A glutamate on a surface loop of ubiquitin-like protein 5 stood out in this binding site, because the starting nanobody curled its CDR2 loop around it and held it with both backbone and side-chain hydrogen bonds. The structures and binding effects described here all came from computation, and none was observed in an experiment.

The target sequence: MIEVVCNDRLGKKARIKCNTDDTIRDLKKLIAAQTGTRWNKIVLKKWYTIFKDHISLGDYEIHYGMNLELYYQKNRIPSSCPSPSSHPHFPH

The starting nanobody: EVQLVESGGGLVQPGGSLRLSCAASGFTFSDYSMSWVRQAPGKGLEWVSYISRKGRIINYADSVKGRFTISRDNSKNTLYLQMNSLRAEDTASYYCARNSEYGPSFDVWGQGTLVTVSS

Modelled complex:
């Protein structure tokens, strides 16, 4: 049993209890139940990876307390490249 | 203190190879996904590659896919970048970066190691 945090673009957080043996599809269904959306409209990603429905949470190395990015499929999916704006400094 | 220290940069001819290392200290390395980021002289930052905590998930920028290989050794707290078939456009300072837990950003950076690809 793990708990993940799904963050949407508006900063709203959903805390979902799940198992590492669950698939991404199973997680989307749990999120949908809590948020009132359809599971197949949900896109989950982290960093440079858009999670595929049939793969387990454990295979994606999803762990307790992990923050996941939550998007809705009908909208354009934002670029996955991270912004450098958070860097502490850049040496020259 | 949280620290990342890159090494292995240098001068290499086109088509050559280099292996970069990044030594991590001051944090639990195995708890963090990691990236390589580069900056060509006078240019902006370019993300190069990503590796998950256990190394099961790996991503590359299209510009390096098939030529670069990211890896990690959690027992040695070390991140690696094997660079093969080097080109002049790979000339840059290469930074080891720790991915932030909360968004697609980097919260710890190394000082960088310079790679120059030149005849």
């Amino acid at each position: 049993m793990i708990e993940v945090v799904c963050n949407d673009r508006l900063g709203k957080k959903a805390r979902i209890k799940c198992n590492t043996d669950d698939t991404i599809r199973d997680l989307k269904k749990l999120i949908a139940a809590q948020t009132g959306t359809r599971w197949n409209k949900i896109v989950l990603k982290k960093w440079y990876t858009i999670f595929k429905d049939h793969i387990s949470l454990g295979d994606y190395e999803i762990h307790y307390g992990m923050n996941l990015e939550l998007y809705y499929q009908k909208n354009r999916i934002p670029s996955s490249c991270p912004s450098p704006s958070s860097h502490p400094h850049f040496p020259h | 203190e949280v620290q990342l220290v890159e090494s292995g940069g240098g001068l290499v001819q086109p088509g050559g190879s280099l292996r970069l290392s990044c030594a991590a200290s001051g944090f639990t390395f195995s708890d963090y996904s990691m990236s390589w980021v580069r900056q060509a002289p006078g240019k902006g930052l370019e993300w190069v590659s990503y590796i998950s905590r256990k190394g099961r998930i790996i991503n590359y920028a299209d510009s390096v896919k098939g030529r670069f290989t990211i890896s990690r050794d959690n027992s040695k707290n070390t991140l690696y970048l094997q660079m093969n078939s080097l080109r002049a456009e790979d000339t840059a300072s290469y930074y080891c970066a720790r991915n932030s837990e909360y968004g697609p950003s980097f919260d710890v950076w190394g000082q960088g190691t310079l790679v120059t690809v030149s005849s």

Residues are numbered sequentially along each chain, without an antibody numbering scheme. The glutamate was the target's E61, held by binder residues S52 through R56. Nearby, the binder's Y50 rested against the target's W47 and Y48, while parts of CDR3 and the framework met the target's proline-rich tail. Each trial made one or more substitutions in the current lead, which at first was this starting design.

The first trial made N99Y in CDR3, and the variant was predicted to be a poorer binder. The original asparagine lay against the target's W47, but with tyrosine there the complex could not be modelled reliably. An aromatic ring can be a good partner for tryptophan, though this one may have been too bulky and rigid for the space.

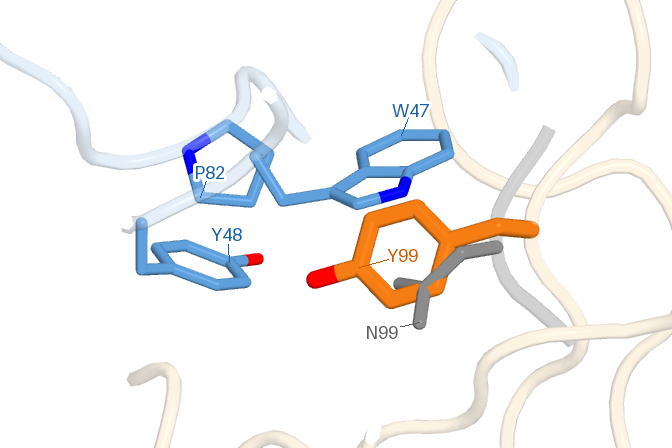
N99Y, laid onto the earlier design's pose near target W47, Y48 and P82, with the old side chain in gray, the new one in orange and target residues in blue. Here and below, any dashes link polar atoms that lie close in one sampled model; the text follows the consensus of the predictions, so the two can differ.

Next door, S100Y likely disfavored complex formation. The serine only grazed the target's W47, and the tyrosine variant had no dependable binding arrangement. Little direct contact was at stake, so the large ring may have disturbed the shape of CDR3 instead.

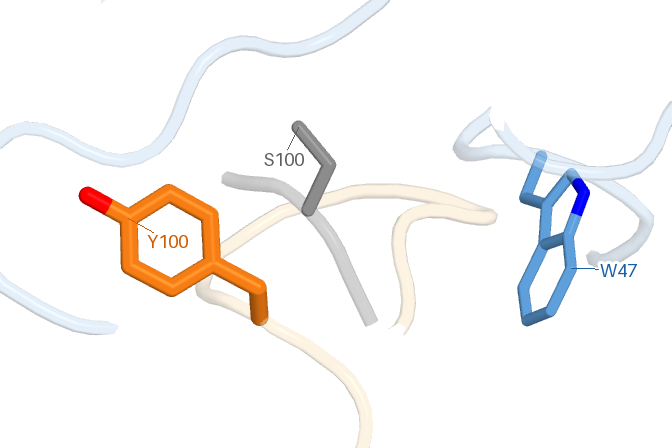
S100Y beside target W47.

Under K54R and P104D together, predicted affinity went down. The binder's K54 lay along the target's E61 and bonded to it through its backbone, while P104 sat against the target's P82 and shared a backbone hydrogen bond with S83. The variant's placement was uncertain, and neither substitution could be singled out as the cause.

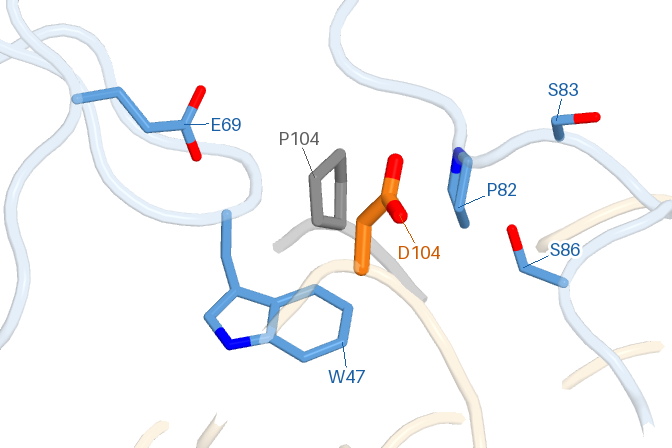
P104D with target W47, E69, P82, S83 and S86.

Modelled binding by the S35F variant trailed that of the current lead. This CDR1 serine had no consistent contact with the target, and the phenylalanine variant found no clear way to dock. Position 35 usually points into the base of a nanobody's loops, where a large ring could crowd its neighbors.

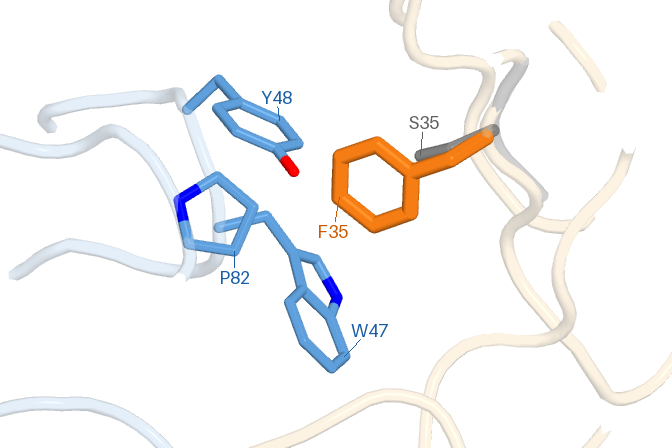
S35F, laid onto the earlier design's pose, with target W47, Y48 and P82.

The next trial combined Y50M, K54Y and F106S, and the predicted outcome was a decline. It removed the binder's aromatic rings from the target's W47 and Y48 (position 50) and P82 (position 106), and took a positive charge away from the vicinity of E61. Any of these could have mattered, but no trustworthy model of the complex emerged to distinguish them.

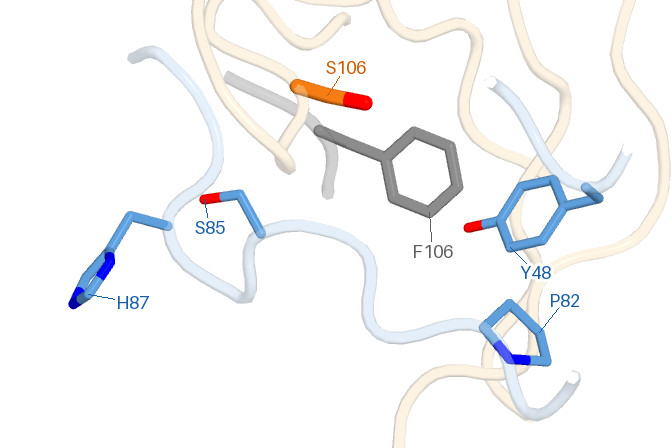
F106S with target Y48, P82, S85 and H87.

The variant carrying S33V, I57V and P104A behaved as a compromised binder in the predictions. The binder's S33 in CDR1 had no regular partner, I57 touched the target's T49 and Y60, and P104 touched P82. Trimming the latter two side chains may have cost nonpolar contact, although the variant's position on the target was too uncertain to tell.

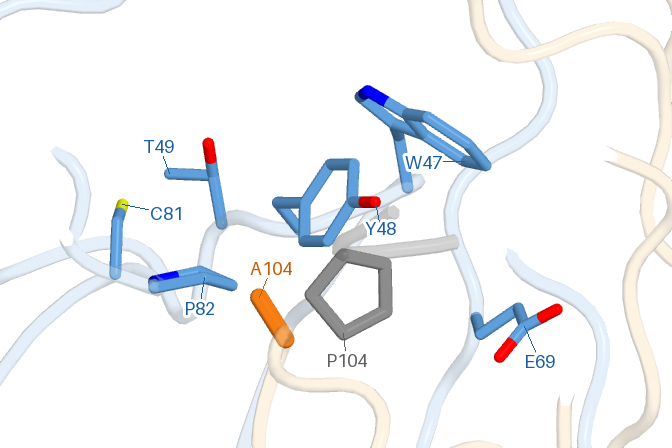
P104A with target W47, Y48, T49, E69, C81 and P82.

S52G with P104R likely worked against complex formation. Glycine lacks the hydroxyl through which the binder's S52 bonded to the target's E61, and arginine put a long, charged chain where proline had met the target's P82. Both substitutions also free up the backbone, a possible cost in a variant that never settled convincingly on the target.

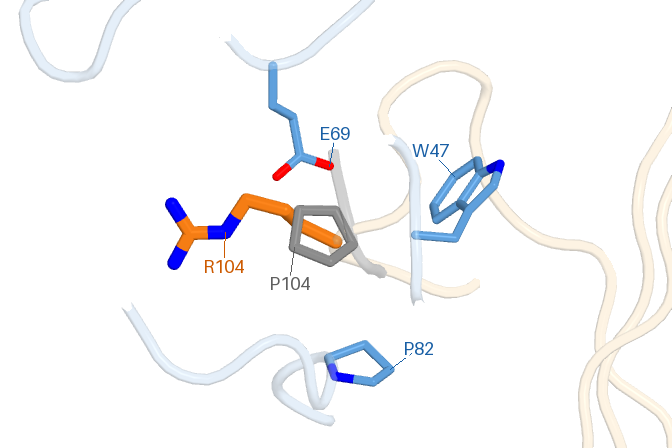
P104R, laid onto the earlier design's pose, with target W47, E69 and P82.

With Y50D and S52H, computed affinity fell. Aspartate replaced the ring that had rested on the target's W47 and Y48, and histidine replaced the small hydrogen-bond donor beside E61. No reliable complex was obtained, but a negative charge near E61 and extra bulk at position 52 were both plausible liabilities.

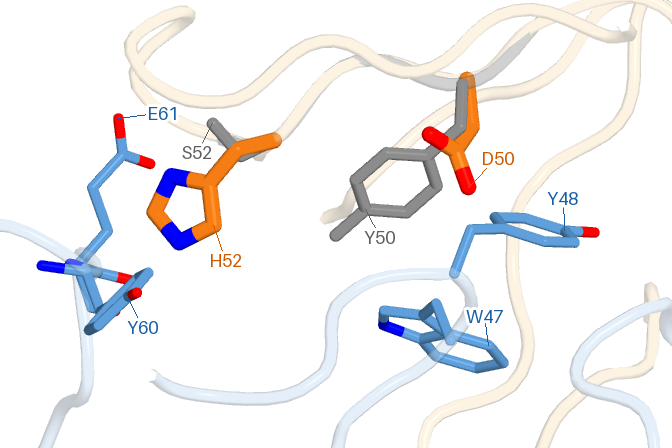
Y50D and S52H, laid onto the earlier design's pose, with target W47, Y48, Y60 and E61.

Predicted binding by the variant with Y50W and P104D fell short of the current lead. Tryptophan offered the target's W47 and Y48 a larger ring, while aspartate replaced the proline next to its P82. Again the docking was unresolved, so the new contacts were unknown and the starting design remained the lead.

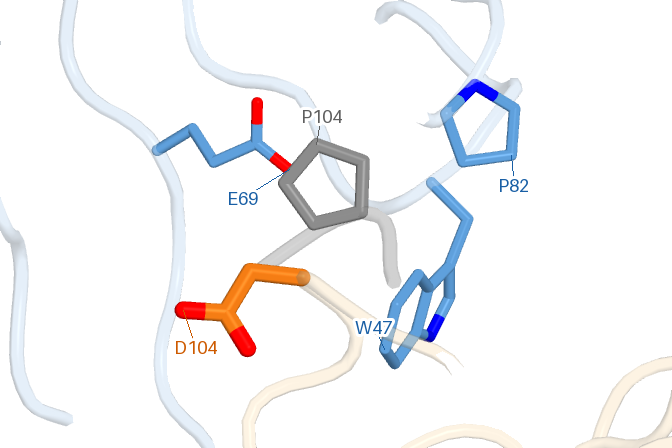
P104D, laid onto the earlier design's pose, with target W47, E69 and P82.

Another trial brought together K54R, N99M and S100N, and the predicted outcome was an improvement. Arginine kept the lysine's contacts with the target's E61, methionine lay against the target's W47 as asparagine had, and N100 still only brushed that tryptophan. These unchanged contacts did not explain the gain. A flexible, nonpolar methionine may suit the tryptophan's face, but its effect was never isolated. All three substitutions were carried forward.

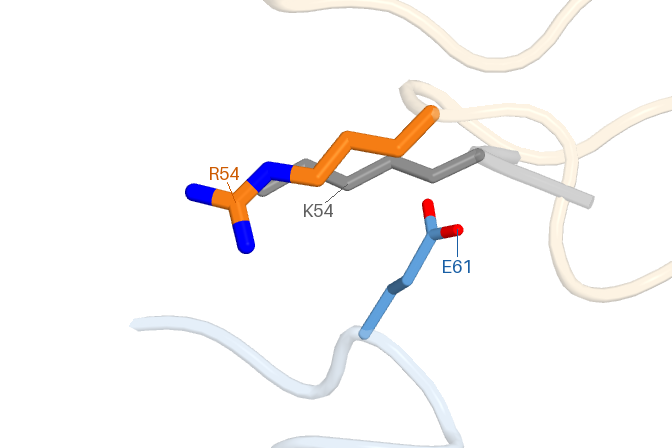
K54R beside target E61.

Variant E101D was modelled as an improved binder. The CDR3 glutamate had made a backbone hydrogen bond to the target's K46 and a hydrogen bond to H63. Aspartate kept both, added a hydrogen bond to the target's W47, nestled against H63 and M66, and formed a backbone-to-backbone bond with N67. Being one carbon shorter, it probably let the loop draw closer while placing the same charge among suitable donors. This gain belonged to a single substitution, and D101 joined the current lead.

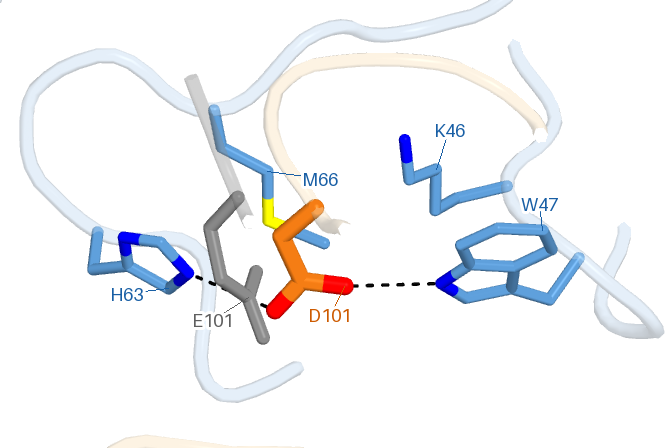
E101D with target K46, W47, H63 and M66.

G103T with P104D likely favored complex formation. In the current lead, the binder's G103 only skimmed the target's K46, W47 and N67, and P104 by now had just glancing contact with the target's W47 and H87. Threonine made little contact of its own, but D104 formed a salt bridge with the target's K46, and D101 also came to rest against that lysine.

The charge pairing was an attractive explanation, though threonine could also have helped by stiffening the loop. P104D had appeared in two losing variants of the starting design, so its value may have depended on the reworked CDR3 or been masked by its earlier companions. Both substitutions were kept.

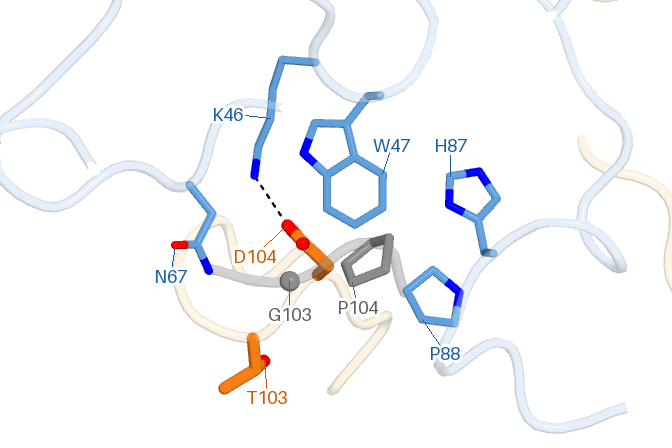
P104D and G103T with target K46, W47, N67, H87 and P88.

Under N59Q, predicted affinity dropped sharply. The CDR2 asparagine touched the target's Y48 and hydrogen-bonded to both its backbone and T49. Glutamine retained the Y48 contact and the T49 bond but lost the bond to the backbone. Elsewhere, the binder's L45 left the target's F90, and its F106 gained contact with the target's W47. The extra carbon probably pushed the amide out of register with a backbone partner that had little freedom to follow.

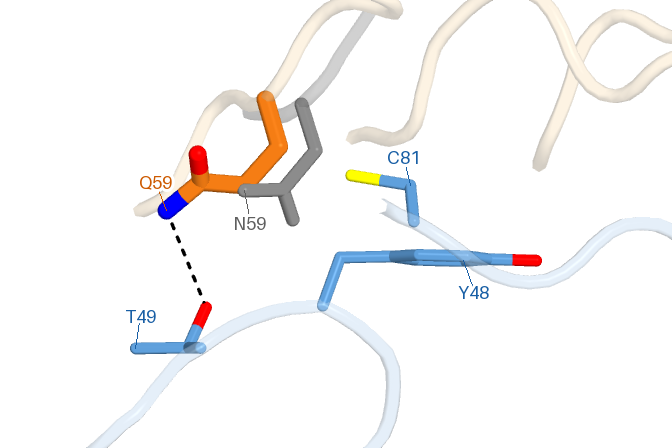
N59Q with target Y48, T49 and C81.

Computed binding by the variant with S52T and S105E lagged behind the current lead. Threonine preserved the hydrogen bond to the target's E61 and added close contact with it, while CDR3 position 105 stayed at the fringe of the target's W47. Binder residues Y50, R56 and F106 picked up contacts, but N59 no longer rested on the target's Y48. The added methyl may have nudged CDR2, or the new charge may have been unwelcome, and the contacts did not settle which.

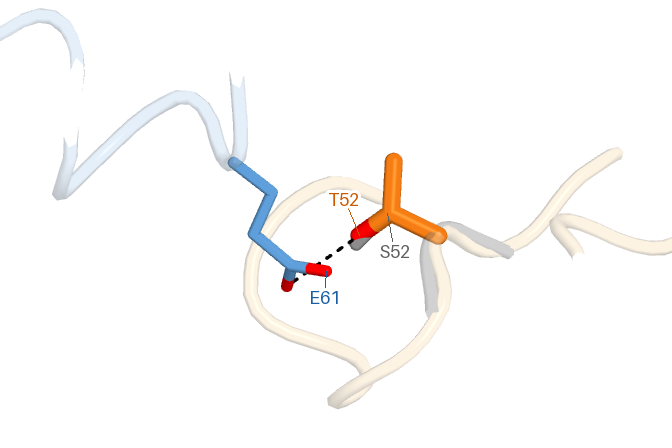
S52T beside target E61.

The same serine was then changed alone, in S52R, and the predicted outcome was a steep decline. Arginine might look like a natural partner for the target's E61, yet it formed no salt bridge there. It gave up the serine's hydrogen bond, stretched along the target's K46, E61 and M66, and bonded to the backbones of K46 and Y60.

Although the binder's I57 and F106 gained contacts, G55 lost its bond to the target's E61, R56 lost its bond to G58, and D101 no longer lay against H63. The long side chain seemed to win its own contacts by dislodging those of its neighbors.

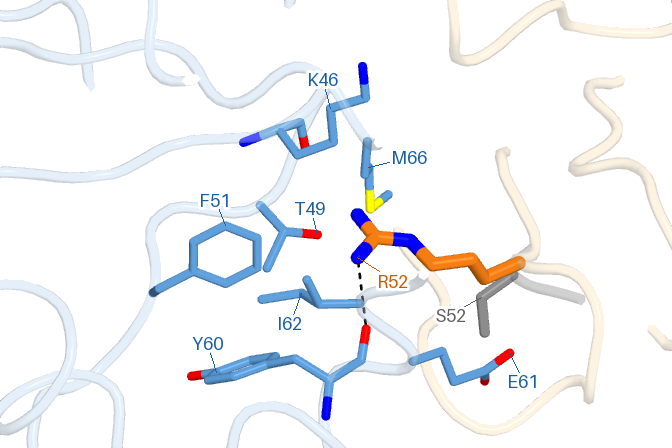
S52R with target K46, T49, F51, Y60, E61, I62 and M66.

The variant with S52P and R56I came out as a weaker binder in the modelling. Proline touched the target's E61 but could not donate a hydrogen bond. Isoleucine kept the backbone bond to E61 and lay against D59, but gave up the arginine's salt bridge with D59 and its bond to the G58 backbone. The binder's I57 and F106 found new contacts, while its Y50 slipped off the target's W47 and Y48, and its N59 no longer pressed on Y48. Nonpolar contact was apparently a poor trade on this acidic patch.

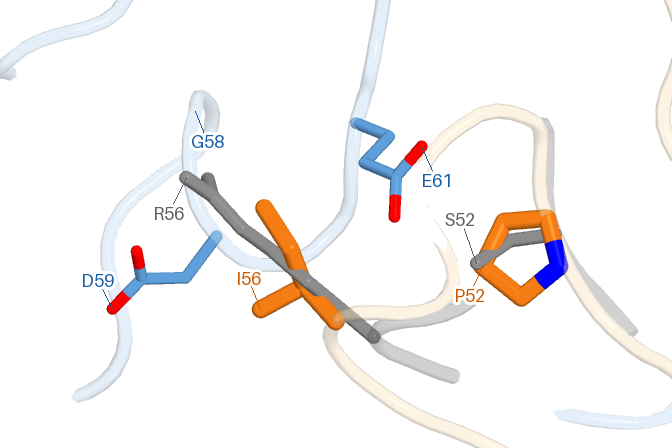
R56I and S52P with target G58, D59 and E61.

S52G, R56Y and T103L together likely disfavored complex formation by a wide margin. Glycine was left with only faint contact to the target's E61, tyrosine kept just the backbone bond to it, and leucine lost threonine's slight contact with the target's N67. The binder's R54 took over a bond to the target's G58 backbone, but G55 let go of E61 and D101 eased away from H63 and M66. Both loops appeared to loosen, with no one substitution clearly responsible.

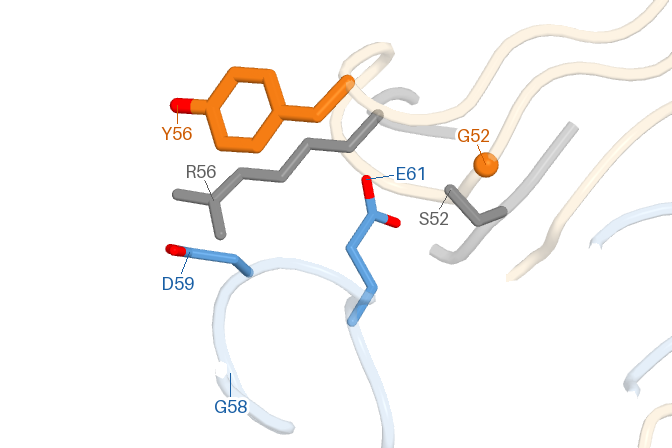
R56Y and S52G with target G58, D59 and E61.

With G55L and S105T, expected affinity went down. The glycine's backbone had bonded to the target's E61, whereas leucine scarcely reached it. Threonine traded serine's light touch on the target's W47 for contact with P88. The binder's R56 moved against the target's D59, and its R53 gained a bond to the E61 backbone but lost the one to H63. Glycine can adopt turn shapes that are costly for leucine, which may explain the loss, although S105T was not tested separately.

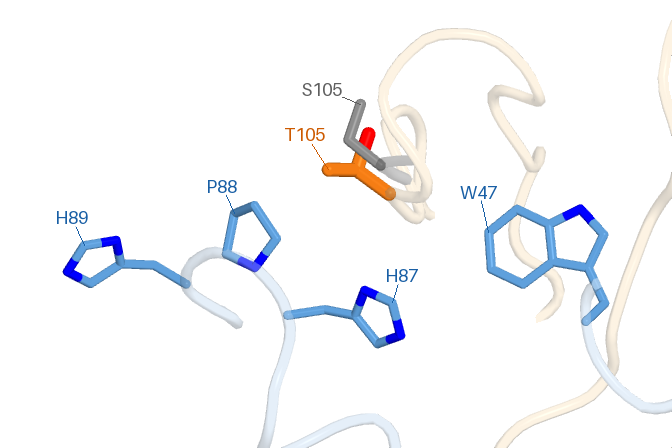
S105T with target W47, H87, P88 and H89.

The best design overall carried K54R, N99M, S100N, E101D, G103T and P104D. It was predicted to bind far better than the starting nanobody, and its interface was modelled with confidence.

Its sequence: EVQLVESGGGLVQPGGSLRLSCAASGFTFSDYSMSWVRQAPGKGLEWVSYISRRGRIINYADSVKGRFTISRDNSKNTLYLQMNSLRAEDTASYYCARMNDYTDSFDVWGQGTLVTVSS

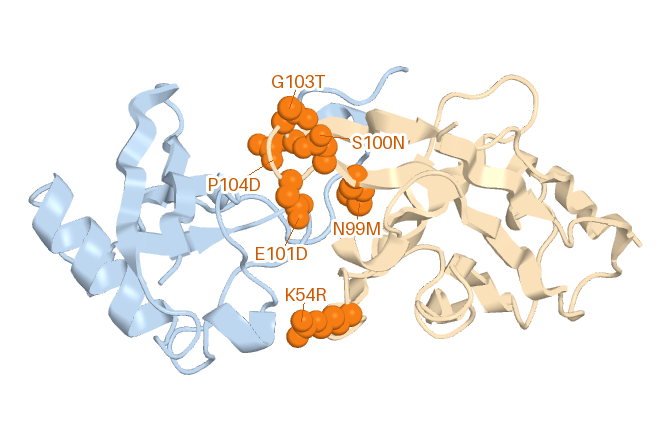
The whole final complex, with the target in pale blue, the binder in pale orange and the side chains that differ from the start as orange spheres.

For this target, the predictions favored a CDR2 that cradled the target's E61 with a small hydroxyl at S52 and backbone bonds from R53 through R56, including a glycine at 55. Binder arginines at 53 and 56 reached the target's H63 and D59, and a short amide at binder position 59 fitted the target's Y48 backbone and T49. The target's W47 and Y48 were covered by aromatic and nonpolar side chains, with the binder's Y50 on both, its M99 on the tryptophan and its own W47 on the tyrosine. The binder's I57 covered the target's Y60, and its framework L45 and W109 met the tail.

In CDR3, the predictions favored short acidic side chains: D101 among the target's K46, W47, H63 and M66, and D104 paired with K46. Between them, the binder's Y102 lay against the target's H63 and G65 and bonded to Y64 and N67. The predictions argued against aromatic bulk at binder positions 35, 99 and 100, and especially against longer side chains at 52 and 59. Variants that replaced Y50, G55 or R56 also fared worse, though always alongside other substitutions. Overall, the modelled site favored side chains of just the right reach, leaving the hydrogen bonds around them intact.